# A nanobody against ParC, replacement by replacement

A helical glutamate stands out in the binding site on ParC, a partitioning-associated protein from Pseudomonadota. It takes hydrogen bonds from both a side chain and the backbone of the starting nanobody.

Target sequence: MIAIEPKALQEAADAHLVRGAEIRAAEDGEGLVVIVDLGEDRRVVGLARNRGVRYFQSFDGAAALLLERGISKFAANTVGWTPRTQPKWMKHRGHNCEGLIAAASI

Starting nanobody: QVQLVESGGGLVQPGGSLRLSCAASGFTIGDHLMIWVRQAPGKGPEWIAYILEDISTIRDDSTKGRFTISRDNAKNTLYLQMTSLKPEDTALYYCARPVPGRRGEFYRGPGTQVTVSS

Predicted starting complex, target first:
Amino acid sequence: MIAIEPKALQEAADAHLVRGAEIRAAEDGEGLVVIVDLGEDRRVVGLARNRGVRYFQSFDGAAALLLERGISKFAANTVGWTPRTQPKWMKHRGHNCEGLIAAASI
Amino acid sequence: QVQLVESGGGLVQPGGSLRLSCAASGFTIGDHLMIWVRQAPGKGPEWIAYILEDISTIRDDSTKGRFTISRDNAKNTLYLQMTSLKPEDTALYYCARPVPGRRGEFYRGPGTQVTVSS
């Protein structure tokens, strides 16, 4: 997947051209990545000067990048990702935790 | 000073072609998102096409397949090639660039009038 540089992402977001976004685990296991939809193109958020993909170690960090750019509605995909700190609700195996995570992530 | 000046509009018959130009000064056109916008009489502004890095996009409605966006970085100029023009393409056409730090605001030119009529 081709990366989009931070400056280009900022301009696209400011012009309201970002149609969607997703936070998910990188396939290479290096952390979380942010993917943005630009019409028929999907791009992974990259580093400046074409220095590759930007990785995040938490959903908070990835979400902050999107929120700073006015992108307040995005998907979270937790497949292949485990929280560093086990949330309290995960210690009670009888709970239905789908609703709690989804509300916090979206 | 950021300046954008459009040219190449005029009166053309249906089925005709025009190439619009947007000459930029005060910034390097290849470093920024650039957008073609049109405003028909009695209607709000409508984006038509944009170019950003290696991405170029035409709005996926009645203009796709008829319009092409491009730029010439050596001349610091943005282009809109229009073919198979229709009366509903009659509008003021202008180019735009985002204003840094001001979401939803754009530098724009005065525009060039395109009129498609028999």

Numbering is sequential along each chain, without an antibody scheme. The glutamate is target Glu11, met by binder His32 and Leu33 of CDR1, the first binding loop. CDR2 lies against target Ala8, Leu17 and Arg43, and CDR3 covers target Asp14, Ala15 and His16.

Every structure and every effect on binding here comes from computation, with no experiment behind it. Each design makes replacements in the incumbent, the best nanobody so far.

## 1. Arg103Lys

Note on Arg103Lys: predicted binding stays about level. In CDR3, lysine still rests on target Asp14 but gives up arginine's salt bridge there, along with contacts to target His16 and Glu68. New contacts from binder Trp47 and Glu53 may compensate. The starting nanobody remains the incumbent.

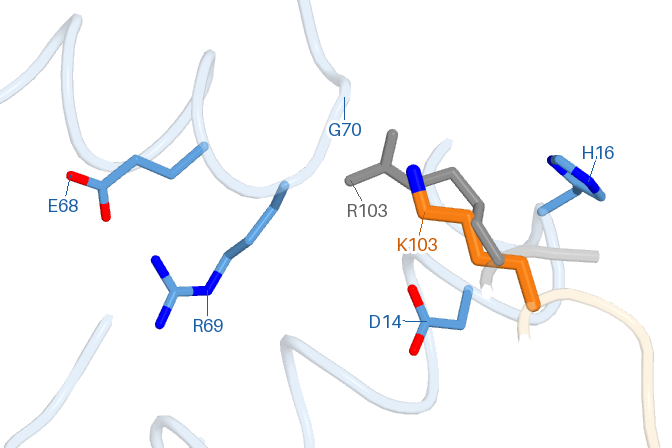
Arg103Lys, with the old side chain gray, the new one orange, and target residues including Asp14, His16 and Glu68 blue. Throughout, dashed lines are the polar contacts of just the one model drawn; the discussion ignores those that don't recur across predictions.

## 2. Phe106Ile

Modelled binding after Phe106Ile is reduced. This CDR3 phenylalanine lies against target Ala15, whereas the isoleucine variant cannot be placed reliably. A flat ring may cover the small alanine better than a branched chain can. Phe106 stays.

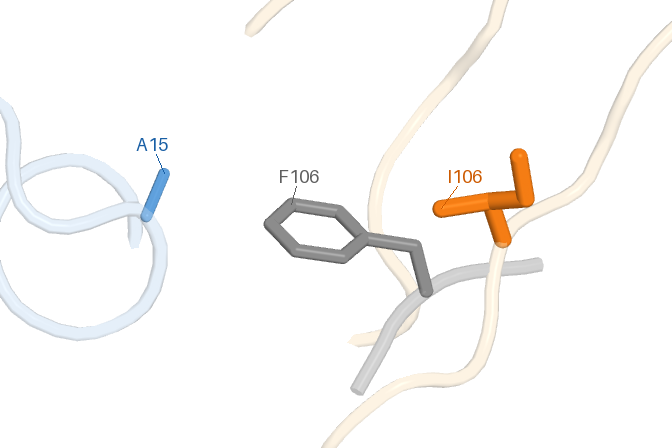
Phe106Ile beside target Ala15.

## 3. Pro100Phe

According to the prediction, the Pro100Phe variant binds better than the incumbent. Proline makes no lasting contact from this CDR3 position, while phenylalanine spreads across target Lys7, Gln10 and Glu11. Those polar side chains have hydrocarbon stems, which plausibly give the ring a surface to rest on.

At target Asp14, binder Gly101 gains a backbone hydrogen bond and binder Arg103 loses its salt bridge. This design becomes the incumbent.

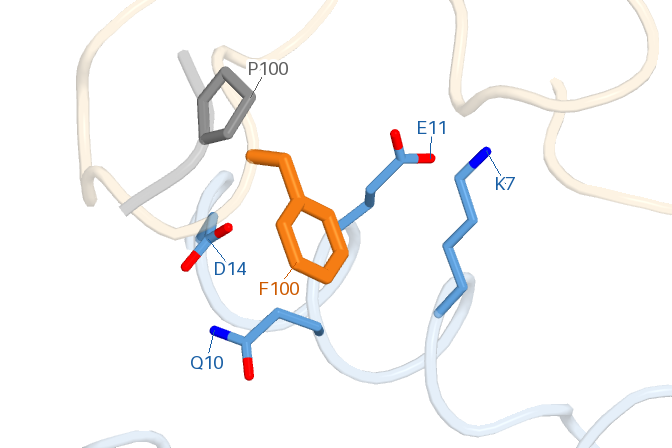
Pro100Phe with target Lys7, Gln10, Glu11 and Asp14.

## 4. Leu52Met + Phe100Gln

As far as predicted binding goes, Leu52Met + Phe100Gln is detrimental. In CDR2, methionine meets target Ile4 where leucine meets Ala8. Glutamine gives up the ring's contacts along the helix and only grazes target Asp14. Either change could be responsible, and neither is kept.

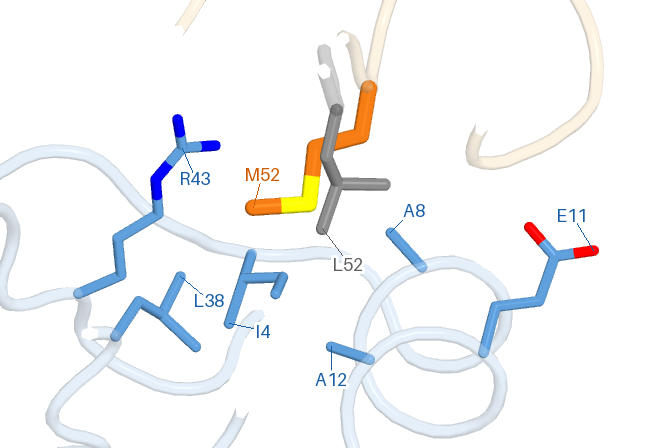
Leu52Met among target residues including Ile4, Ala8 and Leu38.

## 5. Asp54Arg + Phe100Leu

Bottom line on Asp54Arg + Phe100Leu: poorer computed binding. Reversing the charge in CDR2 removes the salt bridge to target Arg43. Leucine keeps the ring's contact with target Gln10 but misses Lys7 and Glu11. The two losses cannot be weighed separately, and the incumbent stands.

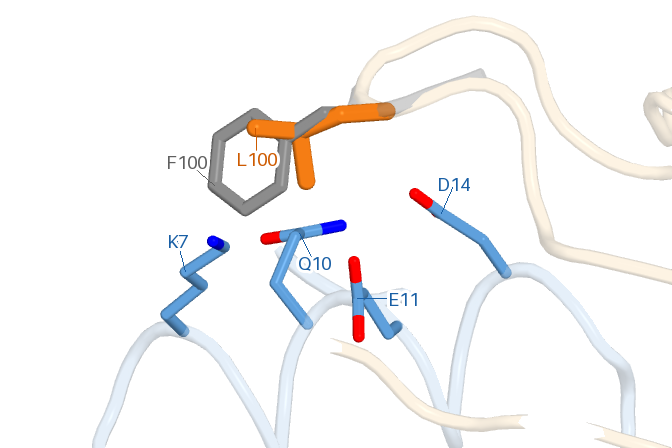
Phe100Leu with target Lys7, Gln10, Glu11 and Asp14.

## 6. Ile29Val + Arg103Pro

With Ile29Val + Arg103Pro, binding is expected to improve. Neither residue at CDR1 position 29 engages the target steadily. The incumbent's Arg103 hydrogen-bonds to the backbone of target Glu68 and leans on target Arg69, whereas proline only brushes target Asp14 and His16.

These contacts do not explain the gain. Proline might stiffen CDR3 usefully, but neither replacement is tested alone. Both are carried forward.

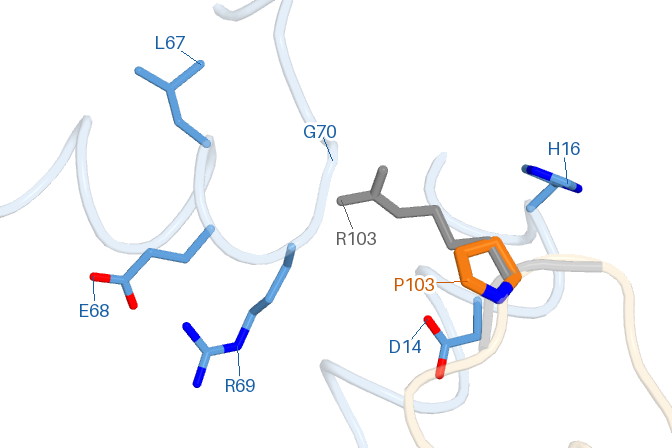
Arg103Pro near target Asp14, His16, Glu68 and Arg69.

## 7. Leu33Arg + Tyr50Phe

Note on Leu33Arg + Tyr50Phe: predicted binding drops sharply. In the incumbent, both residues rest on target Leu17, and Tyr50 also hydrogen-bonds to the backbone of target Leu38. The variant has no dependable placement. A charge beside a hydrophobic patch and the missing tyrosine hydroxyl are both possible causes. The pair is dropped.

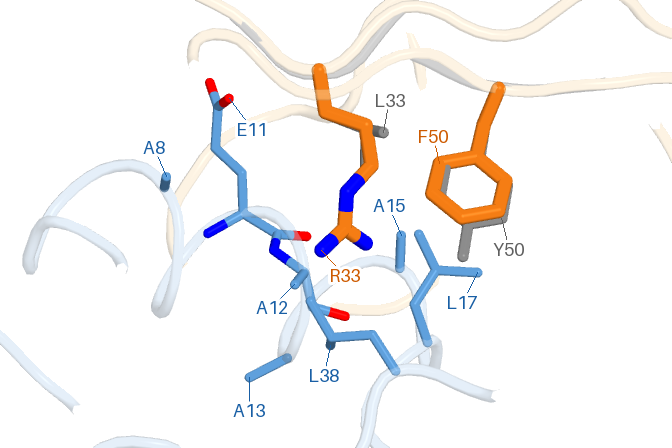
Leu33Arg + Tyr50Phe overlaid on the incumbent's pose, near target Glu11, Leu17 and Leu38.

## 8. His32Arg

Computed binding after His32Arg is greatly reduced. Histidine hydrogen-bonds to both target Lys7 and Glu11. Arginine forms a salt bridge with the glutamate but brings positive charge close to the lysine. A compact side chain that can both donate and accept hydrogen bonds seems better suited to these opposite charges. His32 stays.

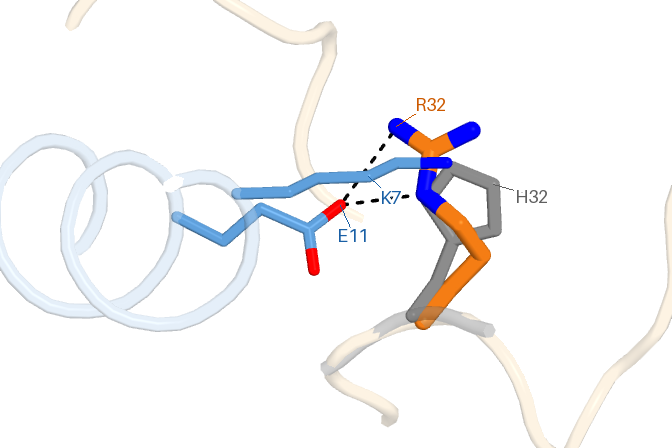
His32Arg with target Lys7 and Glu11.

## 9. Tyr50Gln + Phe106Leu

The prediction has Tyr50Gln + Phe106Leu binding worse than the incumbent. Glutamine preserves tyrosine's contacts with target Leu17 and Leu38, but leucine loses hold of target Ala15. CDR2 also rearranges its contacts, with binder Glu53 taking over Asp54's salt bridge to target Arg43. The loss at position 106 fits design 2, though it is not isolated here. Neither replacement is kept.

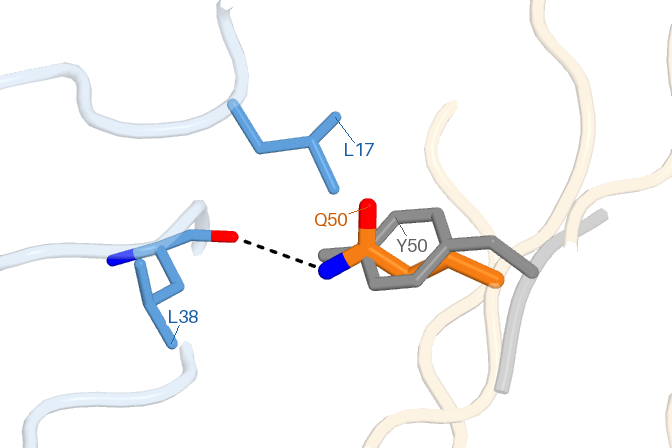
Tyr50Gln beside target Leu17 and Leu38.

## 10. Glu53Phe

For modelled binding, Glu53Phe is detrimental. This CDR2 glutamate sits near the like charge of target Glu5, yet it hydrogen-bonds to that residue's backbone and touches target Ile4 and Ala8. Phenylalanine retains only the alanine contact, so the losses apparently outweigh any relief from repulsion. The incumbent stands.

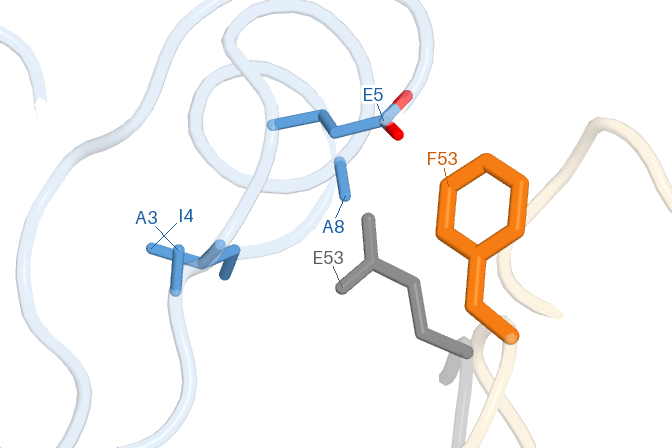
Glu53Phe with target Ala3, Ile4, Glu5 and Ala8.

## 11. Glu53Tyr

Bottom line on Glu53Tyr: much poorer predicted binding. Tyrosine likewise keeps only target Ala8, and its hydroxyl does not restore the bond to target Glu5. The contacts leave unexplained why it fares worse than phenylalanine. Glu53 stays.

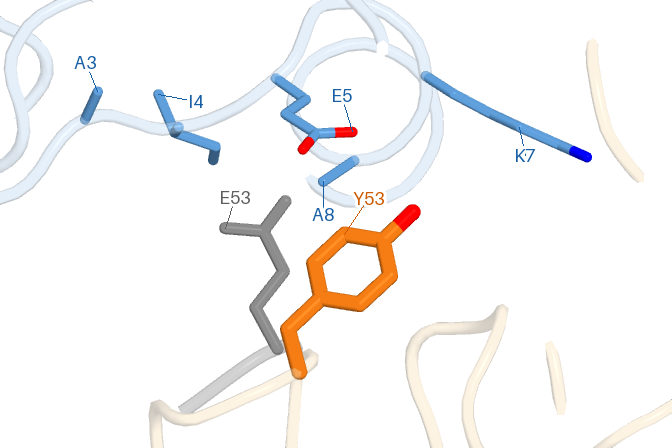
Glu53Tyr near target Ile4, Glu5, Lys7 and Ala8.

## 12. Phe100Asn

With Phe100Asn, binding is expected to suffer. Asparagine just skims target Glu11, where the ring covers Lys7, Gln10 and Glu11. Made alone, this replacement suggests that a short polar group cannot supply that broad contact. Phe100 is retained.

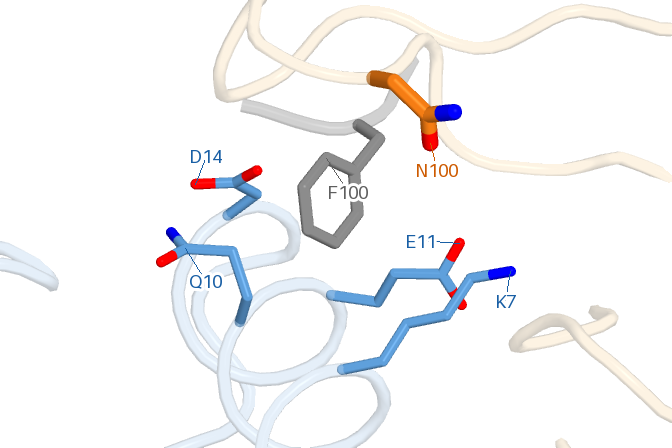
Phe100Asn with target Lys7, Gln10, Glu11 and Asp14.

## 13. Asp54Glu

Note on Asp54Glu: computed binding hardly moves. The longer acid loses the salt bridge to target Arg43, and binder Ile55 leaves target Asp41. Binder Glu53 picks up the bridge, however, which may explain the tolerance. The incumbent keeps Asp54.

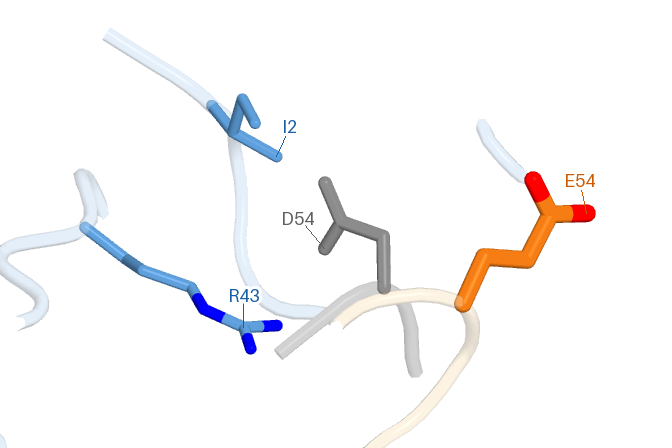
Asp54Glu with target Ile2 and Arg43.

## 14. Pro98Arg

Predicted binding after Pro98Arg is severely reduced. This CDR3 proline makes only glancing contact with target Glu11 and Ala15, and the variant settles into no trustworthy pose. Such light contact hardly accounts for the loss, so proline may be shaping the loop, or arginine may not fit. Pro98 stays.

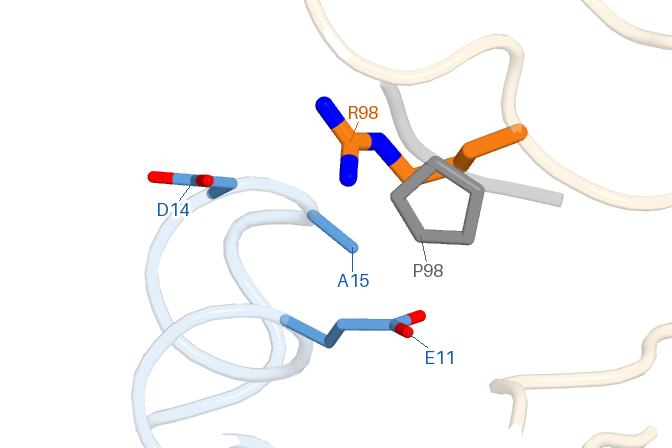
Pro98Arg near target Glu11, Asp14 and Ala15.

## 15. Leu33His + Arg59Asp

According to the prediction, Leu33His + Arg59Asp binds far worse than the incumbent. Leu33 lies against target Glu11 and Leu17, while Arg59 in CDR2 sits near the like charge of target Arg19. Aspartate could ease that repulsion, but the variant's position is too uncertain to tell. As in design 7, losing Leu33 is a plausible but unproven cause. Both replacements are set aside.

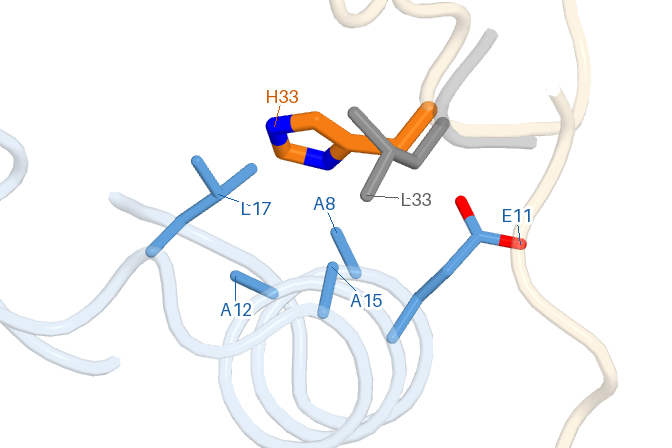
Leu33His among target residues including Glu11, Ala15 and Leu17.

## 16. Phe106Thr

As far as computed binding goes, Phe106Thr is harmful. Threonine fails to keep phenylalanine's contact with target Ala15, and binder Trp47 loses that alanine too. A new backbone hydrogen bond from binder Asp31 to target Lys7 apparently does not make up the difference. The incumbent is unchanged.

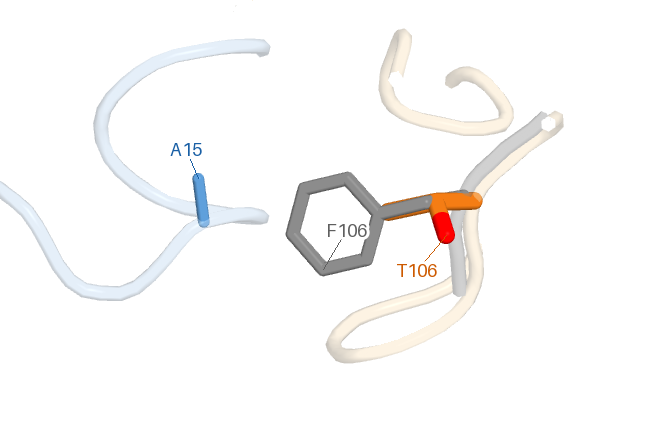
Phe106Thr beside target Ala15.

## 17. Phe100His

Bottom line on Phe100His: weaker modelled binding. Histidine holds none of phenylalanine's contacts with the target helix, and binder Gly101 loses its hydrogen bond to target Asp14. An aromatic ring alone seems insufficient when it is smaller and more polar. Phe100 stays.

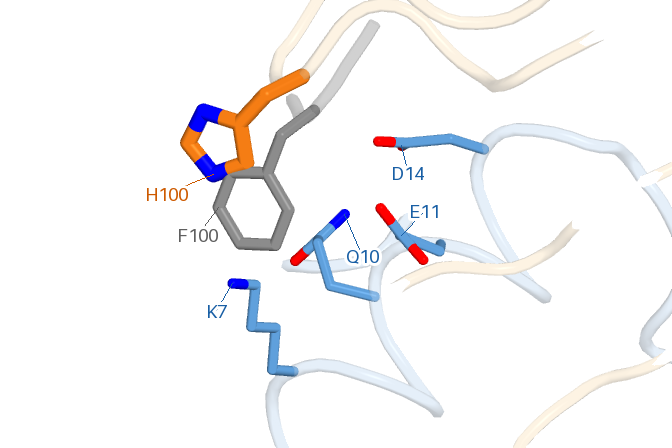
Phe100His with target Lys7, Gln10, Glu11 and Asp14.

## 18. Gly101His

With Gly101His, binding is expected to strengthen. The backbone hydrogen bond to target Asp14 persists, and the new CDR3 side chain rests on target Gln10, probably adding contact that glycine cannot offer.

Elsewhere, binder Asp31 gains a backbone hydrogen bond to target Lys7, binder Arg59 is no longer close to target Arg19, and binder Trp47 leaves target Ala15. This design becomes the incumbent.

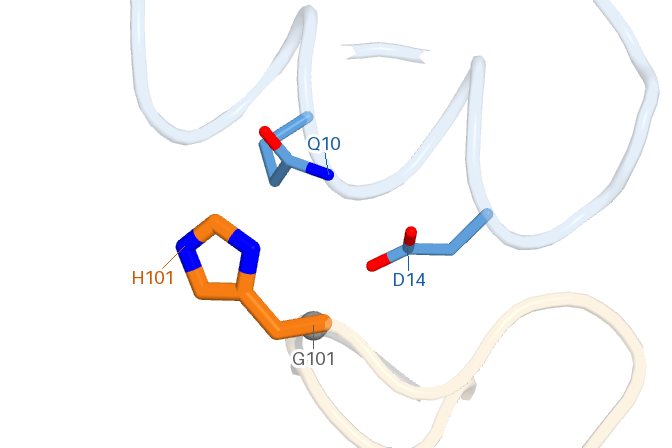
Gly101His with target Gln10 and Asp14.

## 19. Val99Asn

Note on Val99Asn: predicted binding falls steeply. Valine makes only faint contact with target Asp14, and the variant cannot be positioned with confidence. The contacts offer no explanation, although valine may support the shape of CDR3. Val99 stays.

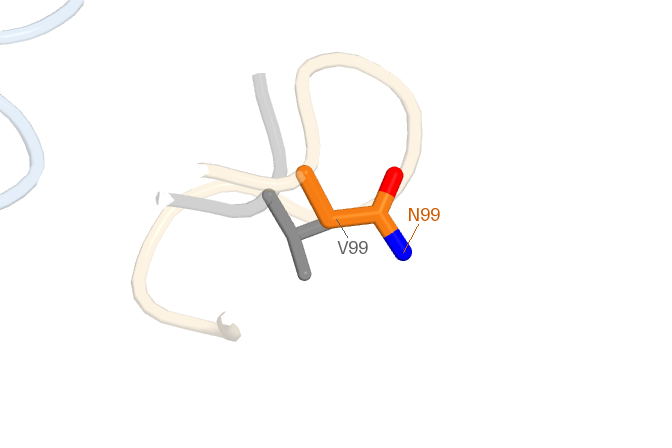
Val99Asn, with no target residue close enough to be drawn.

## The best design

Design 18 ranks highest, carrying Ile29Val + Pro100Phe + Gly101His + Arg103Pro. It is predicted to bind far better than the starting nanobody, with moderate confidence in the modelled interface.

Final sequence: QVQLVESGGGLVQPGGSLRLSCAASGFTVGDHLMIWVRQAPGKGPEWIAYILEDISTIRDDSTKGRFTISRDNAKNTLYLQMTSLKPEDTALYYCARPVFHRPGEFYRGPGTQVTVSS

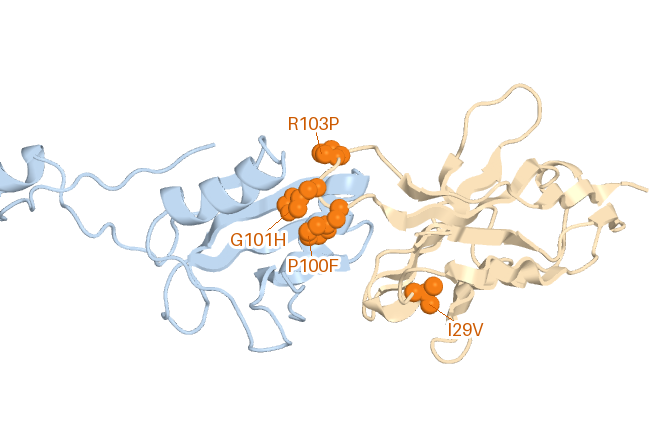
The whole final complex, with the target pale blue, the binder pale orange and the side chains that differ from the start as orange spheres.

## What this target wants from a binder

The predictions favor broad coverage of the target helix from Lys7 to Ala15. On the binder, that means a large nonpolar ring at position 100, histidine at 101 against target Gln10, and phenylalanine at 106 over target Ala15. Binder His32 and the Leu33 backbone hydrogen-bond to target Glu11. The CDR3 backbone at 101 and 104 serves target Asp14, so a salt bridge from position 103 appears dispensable.

Around the helix, the favored design keeps Leu33 and Tyr50 on target Leu17 and Leu52 on target Ala8, though these positions are only varied in paired replacements. Glutamate suits binder position 53, where it bonds to the backbone of target Glu5, and either acid is tolerated at 54.

The predictions disfavor arginine at binder position 32, phenylalanine or tyrosine at 53, and smaller or more polar side chains at 100 and 106. They also argue for preserving Pro98 and Val99, whose tested replacements are very costly despite how little either residue touches the target.